Client: The target is small ribosomal subunit protein bS6 from Lactobacillus.

Target sequence: MTTKYEVTYIIKPDIDDEAKKAVVDKYDKLIADNGATMVESKDWGKRRFAYEINKYREGTYHIMTFTAEDANAVDEFGRLSRIDNQVLRSMTVKLDK

Starting nanobody: QVQLQESGGGLVQAGGSLRLSCAASGTAIDILYGGWYRQAPGKERELVAGITLSGNTKYADSVKGRFTISRDNAKNTVYLQMNSLKPEDTAVYYCAVYGFDASDPSGFTLYWGQGTQVTVSS

Consultant: All the structures here are predicted, and each verdict on binding is computed from them rather than measured.

Client: Numbering straight along each chain, what does Y33D/A102M do to the nanobody?

Consultant: Y33 in CDR1 rests on the target's M91 and V93, while A102 in CDR3 grazes its Y51 and E52. The mutant is expected to be a much weaker binder, with no reliable placement on the target. A charge beside hydrophobic residues could be responsible, but so could the longer methionine.

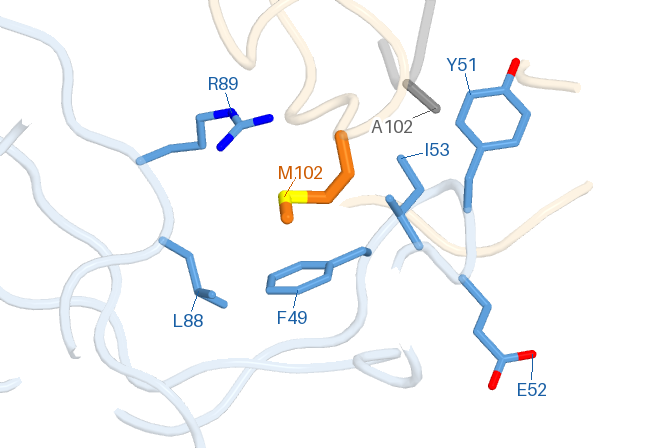
A102M near target Y51, E52 and R89, with the old side chain gray, the new one orange and target residues blue. Dashes in these pictures mark polar contacts in a single prediction; the text goes by what most predictions agree on, which may be fewer bonds.

Client: What about S54G in CDR2?

Consultant: S54 hydrogen-bonds to the target's E6 through both side chain and backbone, and lies against I63. Computed binding goes down. Glycine keeps only the backbone bond, suggesting that the hydroxyl and the small contact with I63 are useful.

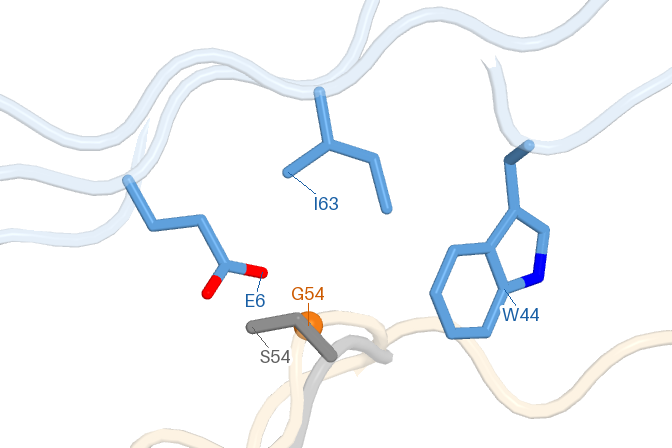
S54G with target E6, W44 and I63.

Client: And A28L/L53H?

Consultant: A28 in CDR1 brushes the target's A50, and L53 in CDR2 nestles against W44, Y61 and I63. The pair is predicted to impair binding severely, and no convincing complex emerges. Polar histidine may suit that hydrophobic patch poorly, though the added bulk at 28 could also matter.

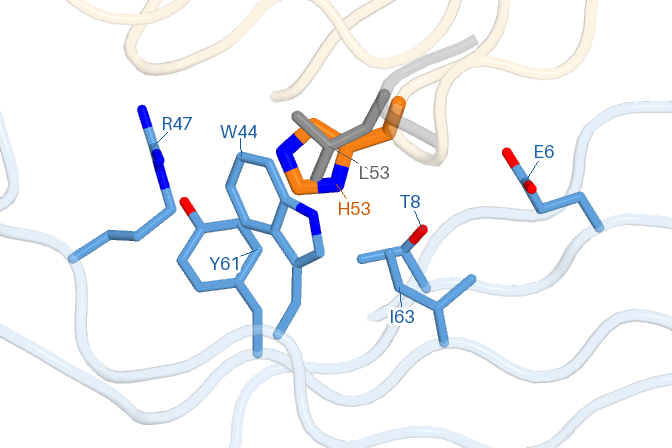
L53H among target W44, R47, Y61 and I63.

Client: How does S54R fare?

Consultant: It replaces the serine that bonds to target E6 and touches I63. Computed binding drops sharply, and the nanobody's position becomes uncertain. Arginine could in principle pair with a glutamate, but it is probably too long for a spot where serine already reaches E6.

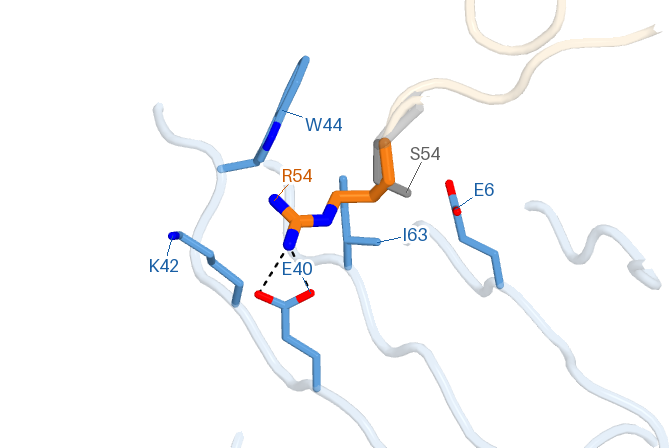
S54R with target E6, K42, W44 and I63.

Client: What happens with Y33D alone?

Consultant: This removes the ring lying on target M91 and V93. The mutant is expected to be a far weaker binder, again without a dependable pose. So Y33D does that damage even without A102M, plausibly because a short carboxylate is a poor cover for hydrophobic strand residues.

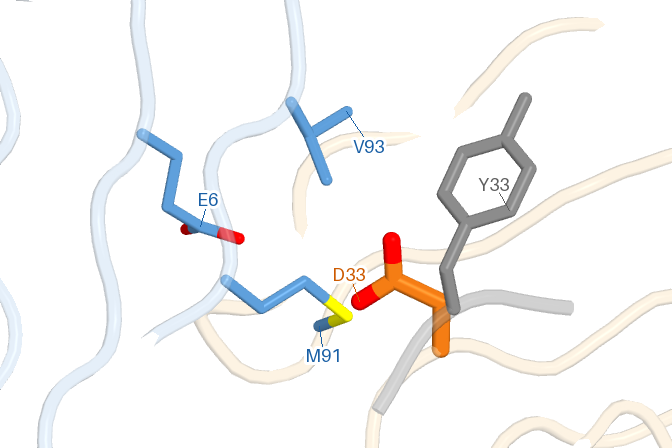
Y33D with target E6, M91 and V93.

Client: What of N56V/A102V?

Consultant: N56 in CDR2 hydrogen-bonds to target E6 and leans on L95, while A102 skims Y51 and E52. Together they are predicted to impair binding heavily, leaving no trustworthy arrangement. Valine's side chain cannot bond to E6, a reasonable suspect, but the two mutations aren't separated.

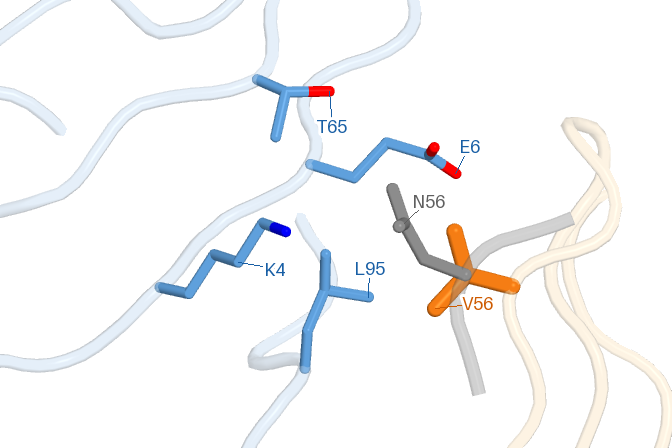
N56V with target K4, E6, T65 and L95.

Client: And A102G?

Consultant: It takes the methyl from the alanine that just reaches target Y51 and E52. Computed binding is essentially unchanged. Glycine makes the same glancing contacts, so the methyl seems to contribute little. The starting nanobody remains the baseline.

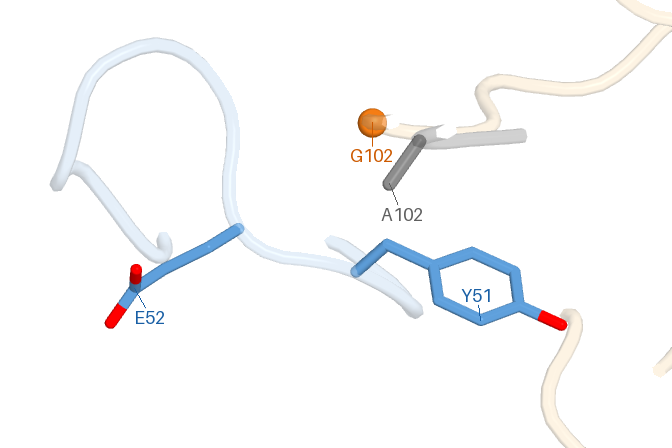
A102G beside target Y51 and E52.

Client: What does L110Q do?

Consultant: L110 is in CDR3 and has no consistent contact with the target. The mutation is predicted to improve binding, and it joins the baseline. Glutamine makes no steady contact either. Elsewhere, the nanobody's D30 now presses against target Y61, and its F100 leaves target F49. The loop may settle differently, but the contacts don't really explain the gain.

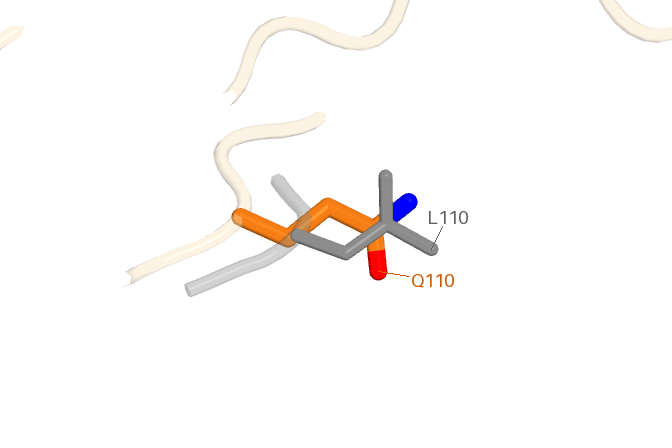
L110Q, with no target residue close enough to be drawn.

Client: How about L53A/Y98F?

Consultant: L53 covers target W44, Y61 and I63, and Y98 in CDR3 sits on M91. This mutant is expected to be a weaker binder than the baseline. F98 still meets M91, but A53 reaches only W44, and the nanobody's S54 loses I63. Either the thinner packing or the missing tyrosine hydroxyl could account for it.

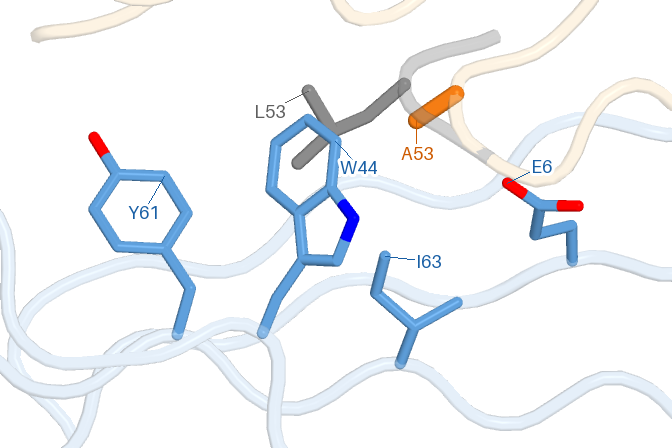
L53A with target E6, W44, Y61 and I63.

Client: And the charge reversal K58E?

Consultant: In the current baseline, this CDR2 lysine only grazes target K94 and D96. Computed binding goes up, so K58E is carried forward with L110Q. Glutamate lies along L95 and K97 and hydrogen-bonds to the backbone of D96. The nanobody's T52 also gains contact with L95, the L53 backbone bonds to E6, and N56 bonds to T65, although T27 leaves A50. An acid probably suits this lysine-bearing stretch of the target better, letting CDR2 settle closer.

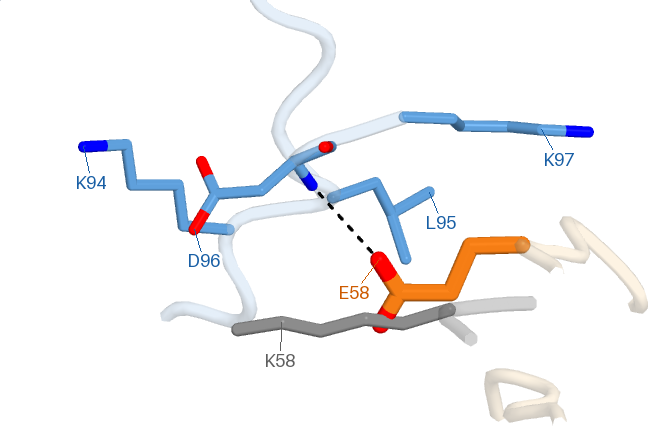
K58E alongside target K94, L95, D96 and K97.

Client: What about G107Y?

Consultant: G107 in CDR3 is just within reach of target R89. The mutation is predicted to leave binding about the same, and the baseline stays. The ring does lie against R89, but an added contact need not help, perhaps because this one is peripheral.

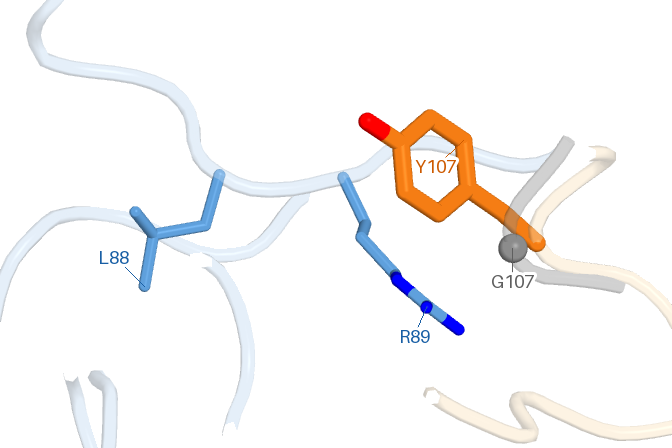
G107Y near target L88 and R89.

Client: And Y59S/F100H?

Consultant: Y59 in CDR2 brushes target K97, while F100 in CDR3 fits among T8, I10, Y61, R89, S90 and M91. Computed binding falls steeply. S59 has no lasting contact, and H100 moves over to target Y51 and I53. Vacating the phenylalanine's largely nonpolar site is the likelier cause, though Y59S may contribute.

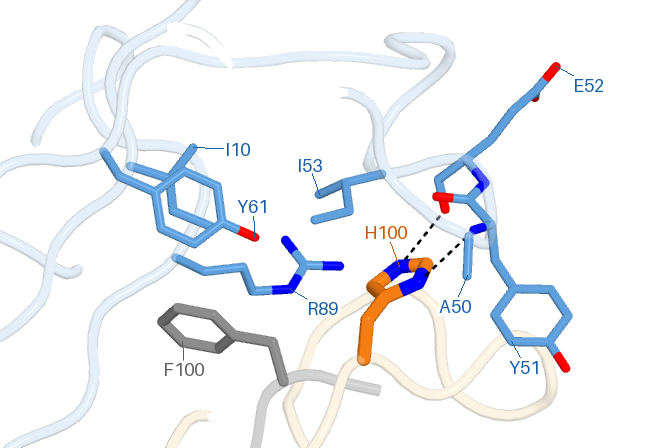
F100H with target I10, Y51, I53, Y61 and R89.

Client: What does L53A/A102S do?

Consultant: L53 now touches target W44 and I63, with a backbone bond to E6. A102 rests on Y51 and bonds to it through the backbone. Computed binding holds about level, and the pair isn't kept. A53 retains E6 and W44, though both it and S54 lose I63, and S102 touches Y51 without the bond. Leucine is therefore not indispensable here. Both the baseline and the partner mutation differ from L53A/Y98F, so the contrast has no single explanation.

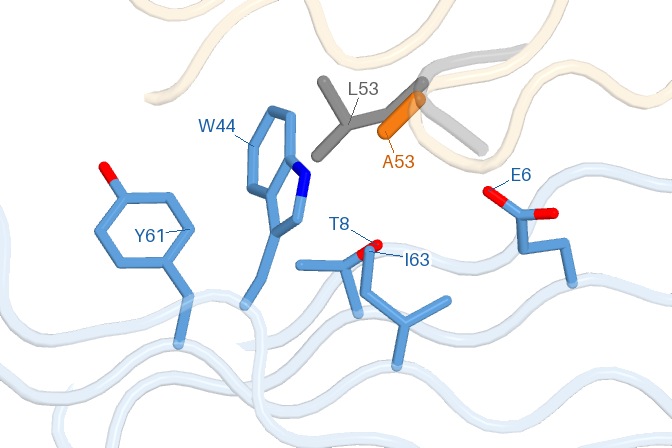
L53A with target E6, T8, W44, Y61 and I63.

Client: How does L53F/S54G compare?

Consultant: Both residues bond to target E6 and touch I63, and L53 also meets W44. The mutant is expected to be a much weaker binder. F53 spreads across W44, R47, Y61 and I63 but loses its backbone bond to E6, while G54 keeps only its own. The nanobody's N56 gains a bond to K4, and E58 slips off K97. S54G was already unfavorable alone, and the bulky ring may additionally push CDR2 out of place.

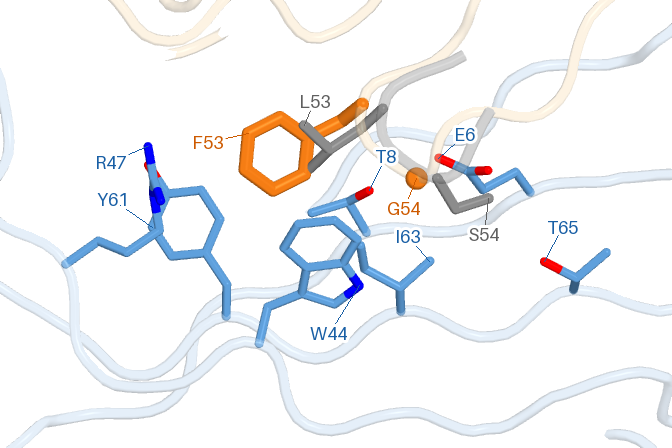
L53F/S54G with target E6, W44, R47, Y61 and I63.

Client: And Y33F?

Consultant: In this baseline Y33 lies against target V93, and the mutation removes only its hydroxyl. It is predicted to impair binding greatly. Phenylalanine still touches V93, so the contacts don't explain the loss. With aspartate also faring poorly, the position seems to need both ring and hydroxyl.

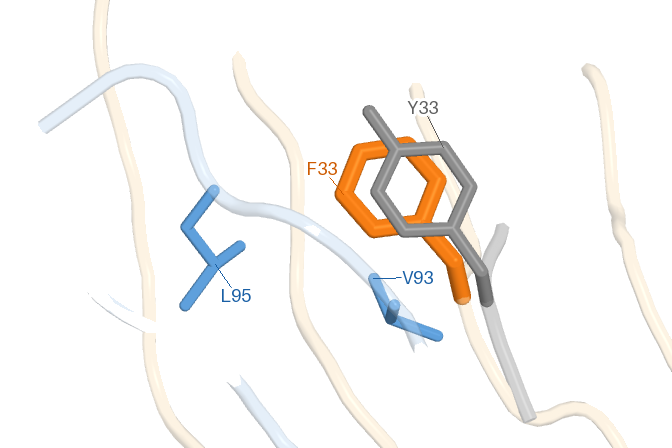
Y33F beside target V93 and L95.

Client: What about G99E?

Consultant: G99 in CDR3 makes no regular contact with the target. Computed binding goes down a long way. Glutamate scarcely reaches target Y51, while the nanobody's A102 loses its packing there and E58 leaves K97, although N56 gains a bond to K4. Glycine may permit a loop shape that a larger, charged residue disturbs.

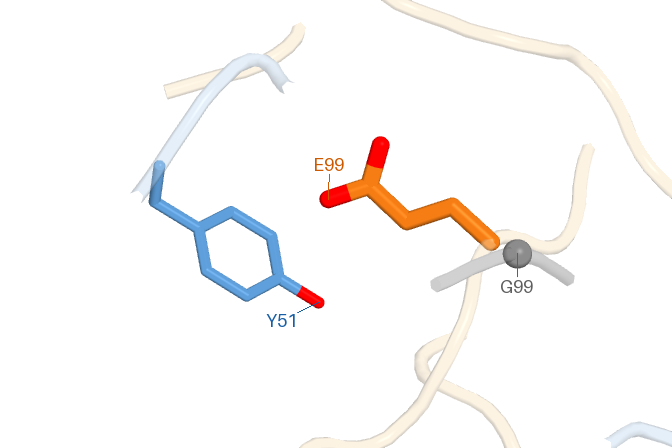
G99E near target Y51.

Client: And D101E/F108Y?

Consultant: Both are in CDR3, where D101 hydrogen-bonds to target Y51 and F108 rests on M91. The mutant is expected to be a much stronger binder and becomes the baseline. E101 keeps the bond and also lies against Y51, while Y108 stays on M91. The nanobody's D30 adds packing against R47, and N56 bonds to K4. Glutamate's extra length may improve the fit, but neither mutation appears alone, so the credit belongs to the pair.

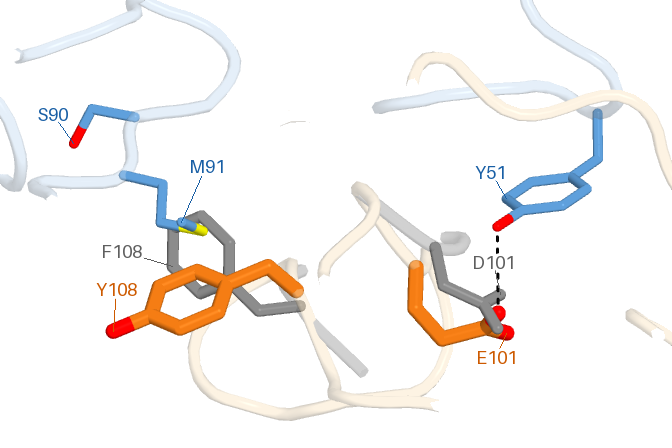
D101E/F108Y with target Y51, S90 and M91.

Client: What does F100I do?

Consultant: It replaces the ring seated among target T8, I10, Y61, R89, S90 and M91. Computed binding declines sharply. Isoleucine reaches only I10 and Y61, and CDR1 loses packing too: T27 on Y51, D30 on R47 and L32 on T8. Hydrophobicity alone appears insufficient, and the broad, flat ring probably helps seat both loops.

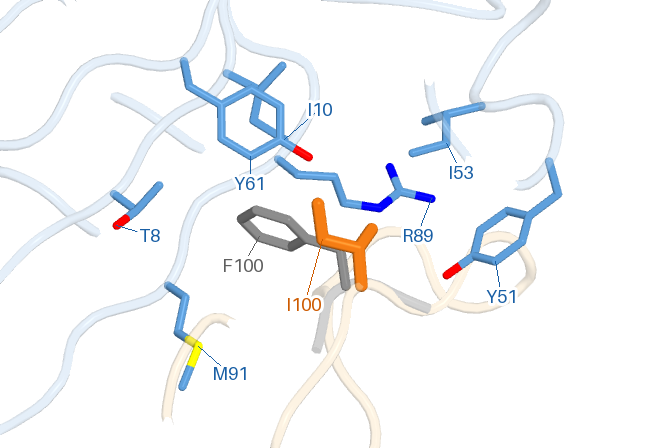
F100I among target T8, I10, Y61, R89 and M91.

Client: Which design comes out best overall?

Consultant: The one carrying K58E/D101E/F108Y/L110Q. It is expected to be a far stronger binder than the starting nanobody, and its interface is predicted with confidence.

Final sequence: QVQLQESGGGLVQAGGSLRLSCAASGTAIDILYGGWYRQAPGKERELVAGITLSGNTEYADSVKGRFTISRDNAKNTVYLQMNSLKPEDTAVYYCAVYGFEASDPSGYTQYWGQGTQVTVSS

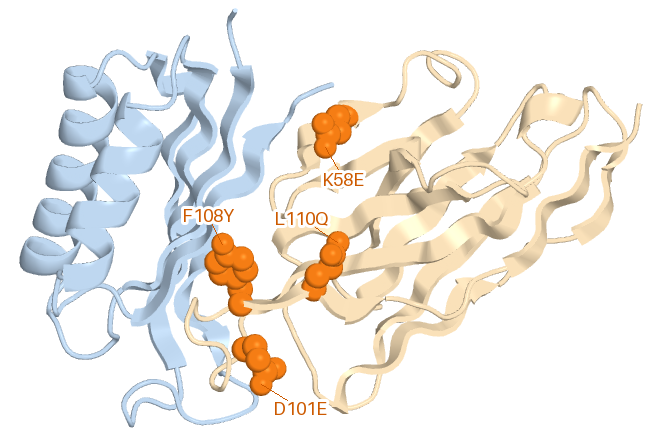
The final complex, with the target pale blue, the nanobody pale orange and side chains that differ from the start as orange spheres.

Client: So what does this target want from a binder?

Consultant: The predictions favor aromatic cover for its strands: phenylalanine at nanobody position 100, between target I10, Y61 and M91, and tyrosine at 33, over V93. L32, Y98 and Y108 also gather around M91. Target E6 is best met by small hydrogen-bonding residues, namely the binder's T52, S54 and N56, with leucine at 53 against W44 and I63, where alanine can be tolerated.

Around that core, the favored design places acids: D30 in a salt bridge with target R47, E58 beside K97, and E101 on Y51, the last supported only together with Y108. Glutamine at 110 is favored without steady contact, while 102 accepts small residues and 107 tolerates a ring.

The predictions argue against aspartate or phenylalanine at 33, glycine or arginine at 54, glutamate at 99 and isoleucine at 100. Histidine or phenylalanine at 53, valine at 56 and histidine at 100 are also suspect, though each appears only in combination.